# Designing a nanobody against an ATP-dependent protease peptidase subunit

The target is a protein from Alphaproteobacteria, annotated as the peptidase subunit of an ATP-dependent protease; the sequence used here may be just one domain of it.

Target sequence: MKTVWMALGLVALCGSAAAQSACDWGNMRSEGSDENRELVVTNAVGDRSARLYWIDFDGKPVFYAEIPPNGRHVQQTLRRHVWIAENSYGYCDVIFTVENNVEIVIR

The binder is a nanobody (VHH) of 117 residues, whose three binding loops are CDR1, CDR2 and CDR3.

Starting nanobody: QVQLVESGGGLVQPGGSLRLSCAASRSINRETDVGWYRQAPGKERESVASHSFLGGTNYADSVKGRFTISRDNAKNTVYLQMNSLKPEDTAVYYCTTTDPPSGRRSWGQGTQVTVSS

In silico complex, binder last:
Amino acid sequence: MKTVWMALGLVALCGSAAAQSACDWGNMRSEGSDENRELVVTNAVGDRSARLYWIDFDGKPVFYAEIPPNGRHVQQTLRRHVWIAENSYGYCDVIFTVENNVEIVIR
Amino acid sequence: QVQLVESGGGLVQPGGSLRLSCAASRSINRETDVGWYRQAPGKERESVASHSFLGGTNYADSVKGRFTISRDNAKNTVYLQMNSLKPEDTAVYYCTTTDPPSGRRSWGQGTQVTVSS
Repeated sequence: MKTVWMALGLVALCGSAAAQSACDWGNMRSEGSDENRELVVTNAVGDRSARLYWIDFDGKPVFYAEIPPNGRHVQQTLRRHVWIAENSYGYCDVIFTVENNVEIVIR
Repeated sequence: QVQLVESGGGLVQPGGSLRLSCAASRSINRETDVGWYRQAPGKERESVASHSFLGGTNYADSVKGRFTISRDNAKNTVYLQMNSLKPEDTAVYYCTTTDPPSGRRSWGQGTQVTVSS
């Protein structure tokens, strides 16, 4: 079959399944904090948006921002809060707990 | 940034009741701290009622037993039921929420409550 041998397709095969699932943050949840933090999210992907969610104190996602292709978003938050980003297809880009001011680059 | 829009204010006689509503532009959940403040002419803005996820429900002494804060998270709405109104309850009432991931507070534009004969 030609499809798979075109396969440089092997390369496409290699990363696809793992990278093509929704975020799974398990039992992670944001914890209370008074320590202000700045989270910068840069979407370096040119053809898909990224959707940023806050994981609340019960572990439930709350939508906060859609970051367009090649866009940048600055999010005020607190230390020990949990964030995820999923692309416009619903696949996970990042799962992250805030400890320091940080920039996350989605590729 | 959450937009908050209050409604339900108006003119009411002493002893009457009003129910204030506050519509939020973003989903609120049980971790969202909510509250009502008021400001009478020439006075500082004061807390009237609040509900925080960690601290429960609190009322100013001047309204305890007469006012009740509540919410309907499915409708993204916070309420203040005000009973046995007195002239000293006359004020602009403001809804507030505290954004859990940042700790930042948002305020509505306020709704006037006037208690007068």

Residues are numbered sequentially along each chain, not by an antibody scheme. The site on the target is mostly strand, with aromatic Trp54, Tyr64 and Trp83 alongside Val62 and the stretch from Gln76 to Leu78. Target Asp56 and the loop residues Phe57 and Asp58 add an acidic, partly aromatic patch.

At the start, the binder's CDR3 lies against the strands, where its Pro101 packs on target Trp54, Tyr64 and Trp83 and hydrogen-bonds through its backbone to Thr77 and Leu78. From CDR1, binder Arg30 forms a salt bridge with target Asp58.

All structures and effects on binding described here are computed, not measured. Each mutant is built from and compared with the reference, the best design up to that point.

## P100T

Would you expect P100T to help this binder engage the target? No, it is predicted to hinder engagement.

Binder Pro100, in CDR3, packs on target Trp54. With threonine there, the model cannot place the binder reliably. A small polar side chain may be a poorer partner for the indole ring than proline is. The starting design remains the reference.

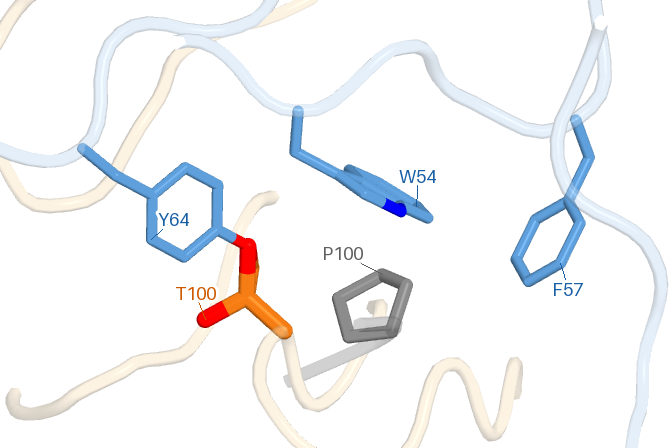
P100T near target Trp54, Phe57 and Tyr64, with the old side chain gray, the new one orange and target residues blue. Each close-up shows one of several predicted models, with close polar atoms joined by dashes; the discussion ignores those that don't recur across predictions.

## D99I

Does the D99I mutant gain or lose affinity compared with the reference? It loses predicted affinity.

Binder Asp99, also in CDR3, rests against target Tyr64 and hydrogen-bonds to it. Isoleucine's side chain cannot make that bond, which may be why no dependable complex emerges. The substitution is dropped.

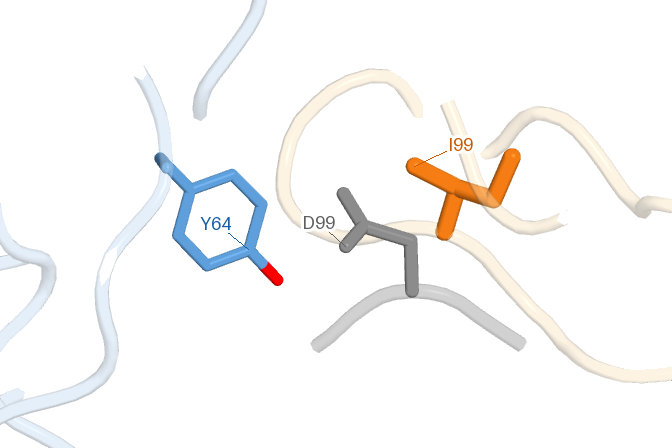
D99I laid onto the earlier design's pose, beside target Tyr64.

## S102T

How would you characterise the effect of S102T on binding? It is unfavourable: modelled binding suffers.

Binder Ser102 lies against target Gln76 in the reference, whereas the mutant's placement is uncertain. Threonine keeps the hydroxyl and adds only a methyl group, so this CDR3 position may be sensitive to small changes in shape. Serine stays.

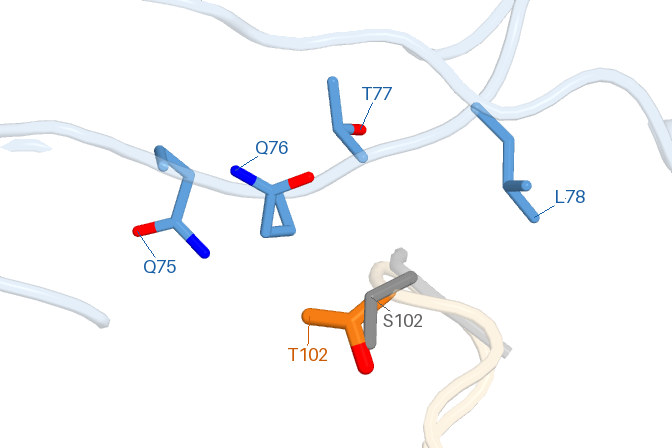
S102T beside target Gln75, Gln76, Thr77 and Leu78.

## D99W and R104Q

What do D99W and R104Q together do to affinity? They lower it in the prediction.

In the reference, binder Asp99 hydrogen-bonds to target Tyr64, and binder Arg104 both packs on and hydrogen-bonds to target Gln76. The mutant has no trustworthy binding arrangement. Losing the aspartate is a plausible cause, given D99I, but the two CDR3 substitutions cannot be separated, and neither is kept.

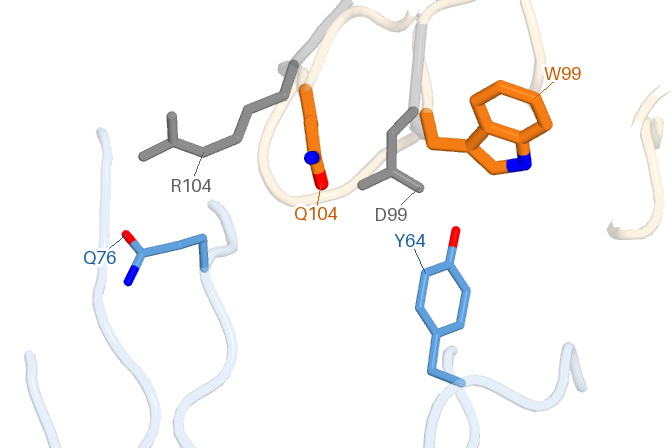
D99W and R104Q laid onto the earlier design's pose, with target Tyr64 and Gln76.

## G103L

Is binding impaired by G103L? Yes, it is predicted to be impaired.

Binder Gly103 only grazes target Leu78. Leucine might seem a good hydrophobic partner for that residue, yet the model finds no convincing placement. CDR3 may need glycine's small size or backbone freedom here. The reference is unchanged.

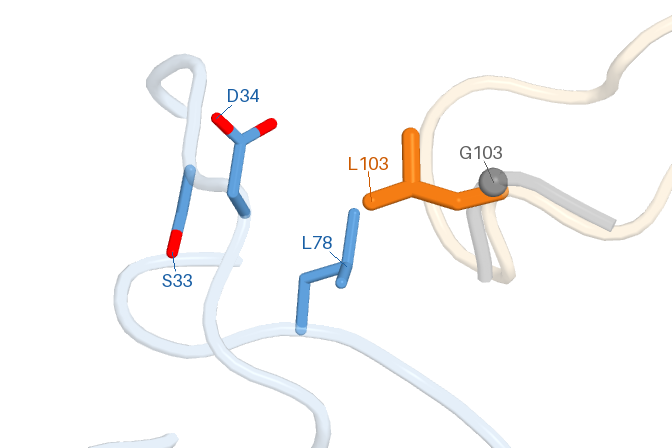
G103L laid onto the earlier design's pose, near target Ser33, Asp34 and Leu78.

## E31G and P100M

Would you expect E31G with P100M to help the binder engage the target? Yes, by the model the pair should help.

Binder Glu31, in CDR1, packs on target Asp56 and Phe57 but puts a negative charge close to Asp56 and Asp58. Glycine removes that charge and just brushes target Trp54, Val62 and Tyr64. In CDR3, Met100 keeps proline's contact with target Trp54 and also reaches Phe57. Binder Asn29 and Arg30 settle on target Val62, while binder Arg26 and Asp99 stop packing on Tyr64.

Relieved repulsion and broader aromatic packing are both plausible explanations, and neither substitution can take the credit alone. This mutant becomes the reference.

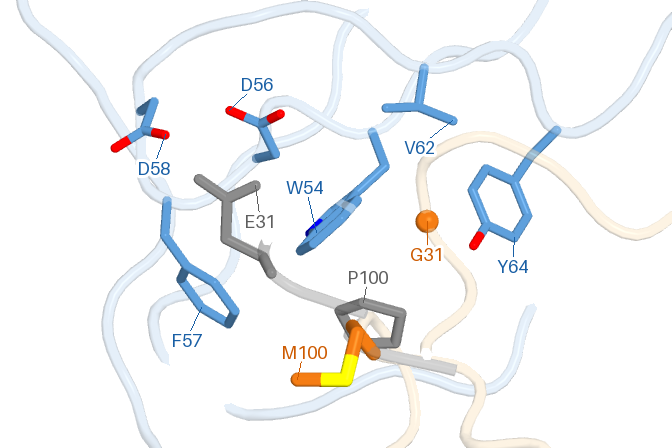
E31G and P100M among target Trp54, Asp56, Phe57, Asp58, Val62 and Tyr64.

## M100L

Does the M100L mutant gain or lose affinity relative to the reference? Its computed affinity falls.

Binder Met100 spans target Trp54 and Phe57, but leucine reaches only Trp54. Binder Phe53 also leaves Phe57 for target Val62, which binder Asn29 and Arg30 vacate as Arg30 moves to Tyr64. Methionine's longer, unbranched chain appears better suited to touching both rings, and it is retained.

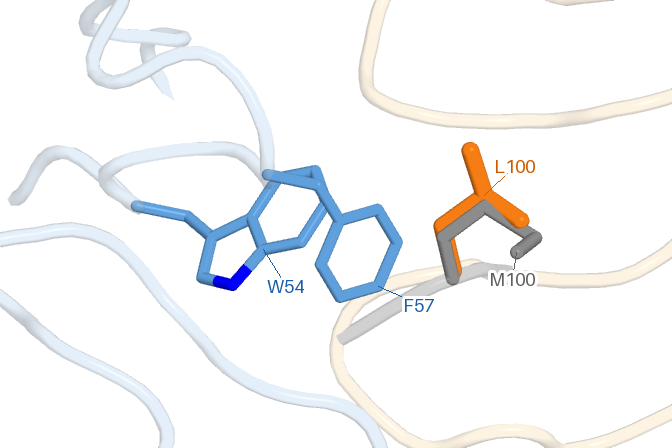
M100L beside target Trp54 and Phe57.

## F53Y

How would you characterise the effect of F53Y? It is strongly favourable: predicted binding improves greatly.

Binder Phe53, in CDR2, packs on target Asp56 and Phe57. Tyrosine packs on Trp54, Asp56 and Val62 and hydrogen-bonds to Asp56. The backbone of binder Gly31 gains a hydrogen bond to target Tyr64, and binder Arg104 makes one to Gln76, although binder Asn29 and Arg30 leave Val62.

A ring bearing a hydroxyl probably suits a surface where aromatic and acidic groups sit together. The reference now includes F53Y.

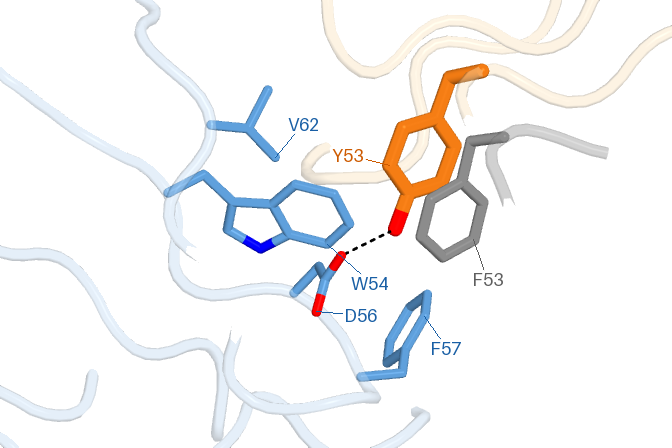
F53Y with target Trp54, Asp56, Phe57 and Val62.

## L54Y

What does L54Y do to affinity? It raises predicted affinity by a large margin.

Binder Leu54, in CDR2, makes only glancing contact with target Asp56 and Asp58. Tyrosine packs on target Trp54, Asp56, Phe57 and Asp58 and hydrogen-bonds to Asp56. Binder Arg30 gains salt bridges to both aspartates, and binder Asn29 returns to target Val62.

In exchange, binder Tyr53 gives up its bond to Asp56 and its packing on Trp54, and binder Gly31 loses its bond to Tyr64. The new tyrosine seems to take over its neighbour's role while covering more of the acidic loop. L54Y is carried forward.

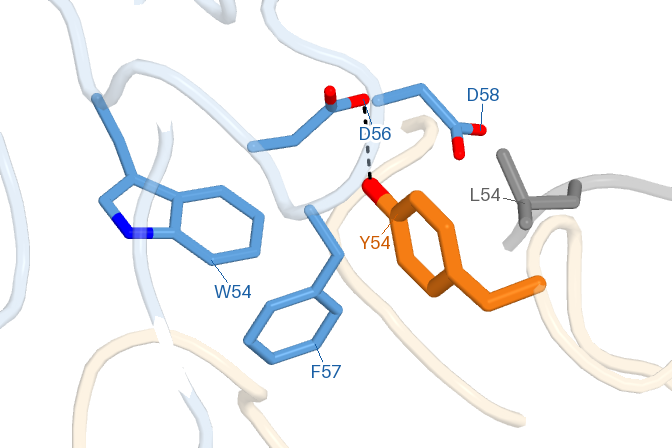
L54Y with target Trp54, Asp56, Phe57 and Asp58, the old binder laid onto the new pose.

## Y54H

Is binding impaired by Y54H? Yes, modelled binding is severely impaired.

Where binder Tyr54 covers the acidic patch, histidine holds no stable contact with the target. Binder Tyr53 recovers its bond to target Asp56, but binder Arg30 loses its salt bridges and Asn29 leaves target Val62. A polar ring alone seems insufficient; tyrosine's reach and hydroxyl probably matter. Tyr54 stays in the binder.

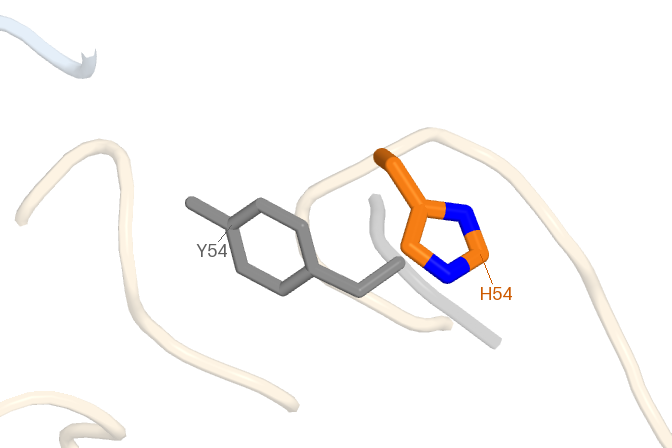
Y54H with the old binder laid onto the new pose and no target residue close enough to be drawn.

## S102R

Would you expect S102R to help the binder engage the target? No, it is expected to hinder engagement greatly.

Arginine keeps serine's packing on target Gln76 and adds contact with Tyr64. However, neighbouring binder Pro101 loses its backbone-to-backbone hydrogen bond with target Leu78. Fitting the long side chain may pull CDR3 off the strand, costing more than the extra contact gains. The reference keeps serine.

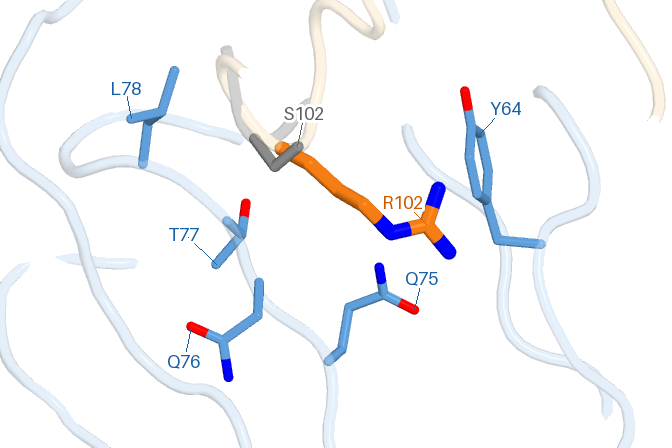
S102R near target Tyr64 and the stretch from Gln75 to Leu78.

## G31F and Y54M

Does the mutant with G31F and Y54M gain or lose affinity against the reference? It loses a great deal of predicted affinity.

Unlike glycine, binder Phe31 packs fully on target Trp54, Asp56 and Phe57. Binder Met54 touches target Gly32 and Phe57 but lacks tyrosine's hydrogen bond to Asp56. Binder Tyr53 shifts to target Phe57 and Asp58, and binder Asn29 and Arg30 come off Val62.

Losing the tyrosine could explain the drop, as Y54H suggests, though bulk at binder position 31 may contribute. Both substitutions are discarded.

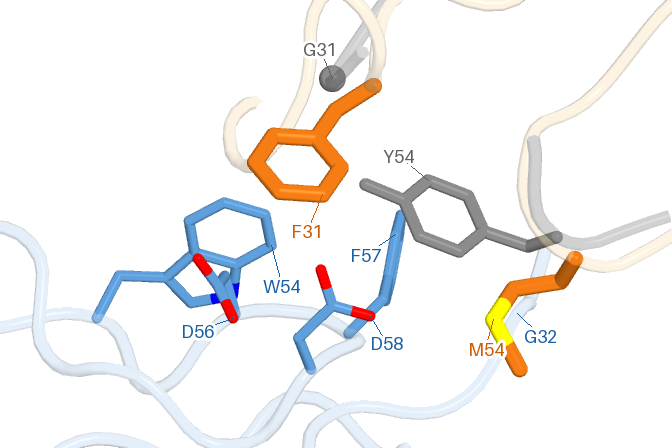
G31F and Y54M with target Gly32, Trp54, Asp56, Phe57 and Asp58, the old binder laid onto the new pose.

## R30S and S102R

How would you characterise R30S combined with S102R? It is very unfavourable: computed binding suffers badly.

Binder Arg30 forms salt bridges with target Asp56 and Asp58 and packs on Val62, despite lying near the like-charged Lys60. Serine cannot form salt bridges, and with Arg102 also replacing the binder's serine against target Gln76, no reliable complex is found. S102R is already very costly alone, so the share due to R30S is unknown. The reference stands.

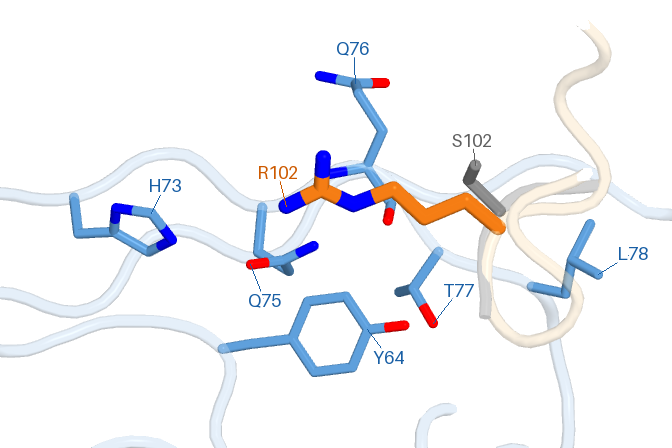
S102R from this double mutant laid onto the earlier design's pose, near target Tyr64, His73 and Gln75 to Leu78.

## D99Y

What does D99Y do to affinity? It lowers predicted affinity sharply.

Binder Asp99 still hydrogen-bonds to target Tyr64 in the reference, and the tyrosine mutant cannot be positioned with any certainty. Together with the isoleucine and tryptophan mutants, this suggests a need for a compact hydrogen-bond acceptor. Aspartate is retained.

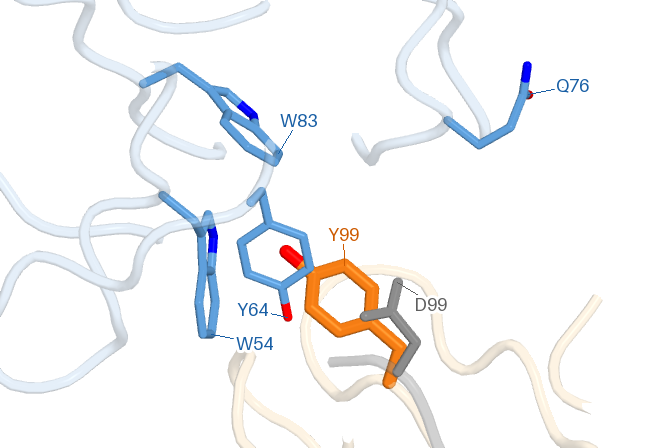
D99Y laid onto the earlier design's pose, with target Trp54, Tyr64, Gln76 and Trp83.

## S102D

Is binding impaired by S102D? Yes, the prediction is a large impairment.

With aspartate replacing the binder's serine against target Gln76, the model settles on no credible arrangement, so contacts cannot explain the loss. Threonine, arginine and aspartate differ in charge but are all larger than serine, which points to limited room. The substitution is not adopted.

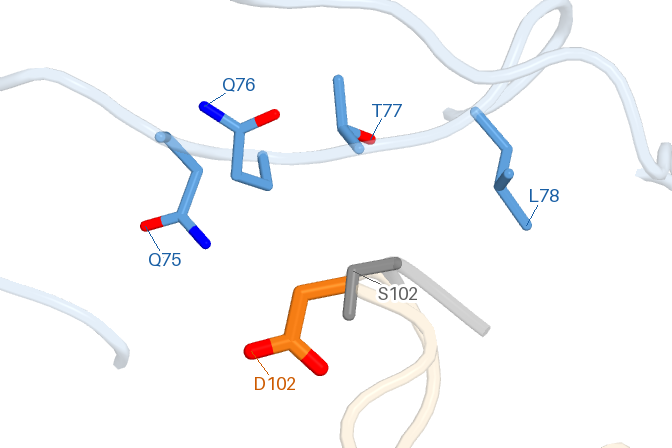
S102D beside target Gln75, Gln76, Thr77 and Leu78.

## G31S and G103T

Would you expect G31S with G103T to help the binder engage the target? No, the pair is predicted to hinder engagement severely.

Both replace binder glycines that make only light contact. Ser31 packs on target Trp54 and Phe57, and Thr103 on Leu78. Binder Tyr53 gains contacts with target Phe57 and Asp58, and binder Tyr54 with Gly32, but binder Arg30 loses its salt bridge to Asp56 and Asn29 leaves Val62.

The added side chains may displace the loops from a better arrangement, though neither can be blamed individually. Both glycines stay.

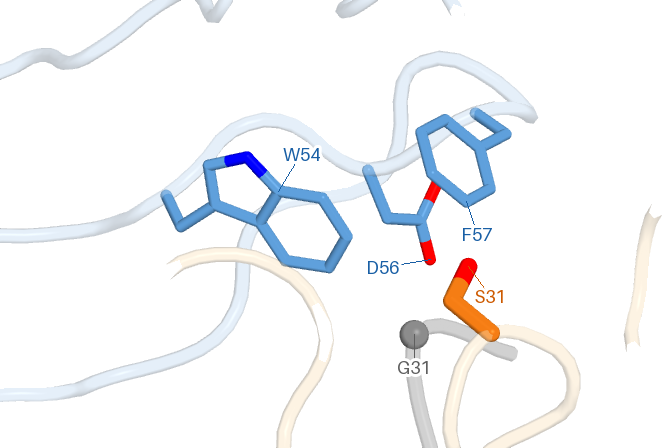
G31S with target Trp54, Asp56 and Phe57, the old binder laid onto the new pose.

## The resulting design

The best design overall carries E31G, F53Y, L54Y and P100M. Its predicted binding is far better than that of the starting nanobody, and its interface is modelled with confidence.

Final nanobody: QVQLVESGGGLVQPGGSLRLSCAASRSINRGTDVGWYRQAPGKERESVASHSYYGGTNYADSVKGRFTISRDNAKNTVYLQMNSLKPEDTAVYYCTTTDMPSGRRSWGQGTQVTVSS

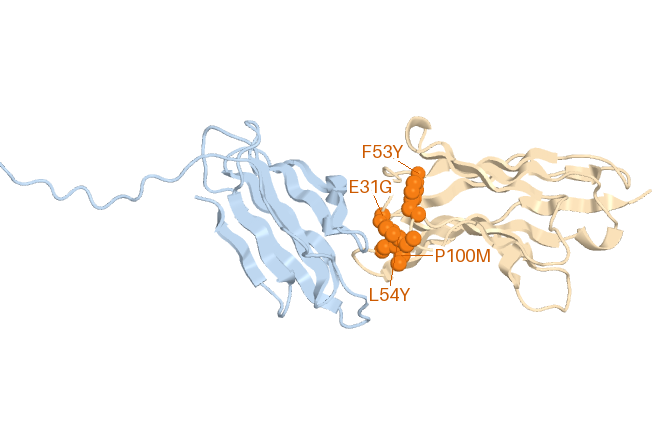
The whole final complex, with the target pale blue, the binder pale orange and the side chains that differ from the start as orange spheres.

## What this target wants from a binder

At the target's acidic patch, the predictions favour tyrosine at binder position 54, packing on the aromatic rings and hydrogen-bonding to Asp56, with binder Arg30 pairing with Asp56 and Asp58. Tyrosine is also preferred to phenylalanine at binder position 53, although its direct role shrinks once its neighbour is tyrosine. Binder Asn29 and Arg30 cover target Val62.

Along the strands, the predictions favour a long, flexible, hydrophobic side chain at binder position 100, where methionine spans target Trp54 and Phe57. Binder Pro101, never varied, sits among the aromatic rings and bonds to the target strand through its backbone. Around it, the preferred binder residues are aspartate at 99 to bond with target Tyr64, a small serine at 102 against Gln76, and glycine at 103. Binder Arg104 also packs on Gln76 but is not tested alone.

The predictions argue against larger residues at binder positions 99, 102 and 103, and against giving up the tyrosine at 54. Negative charge or added bulk at binder position 31 also looks unwelcome, though that evidence comes only from paired substitutions. Extra contact is not worth pursuing when it costs the hydrogen bonds and salt bridges that hold the modelled loops in place.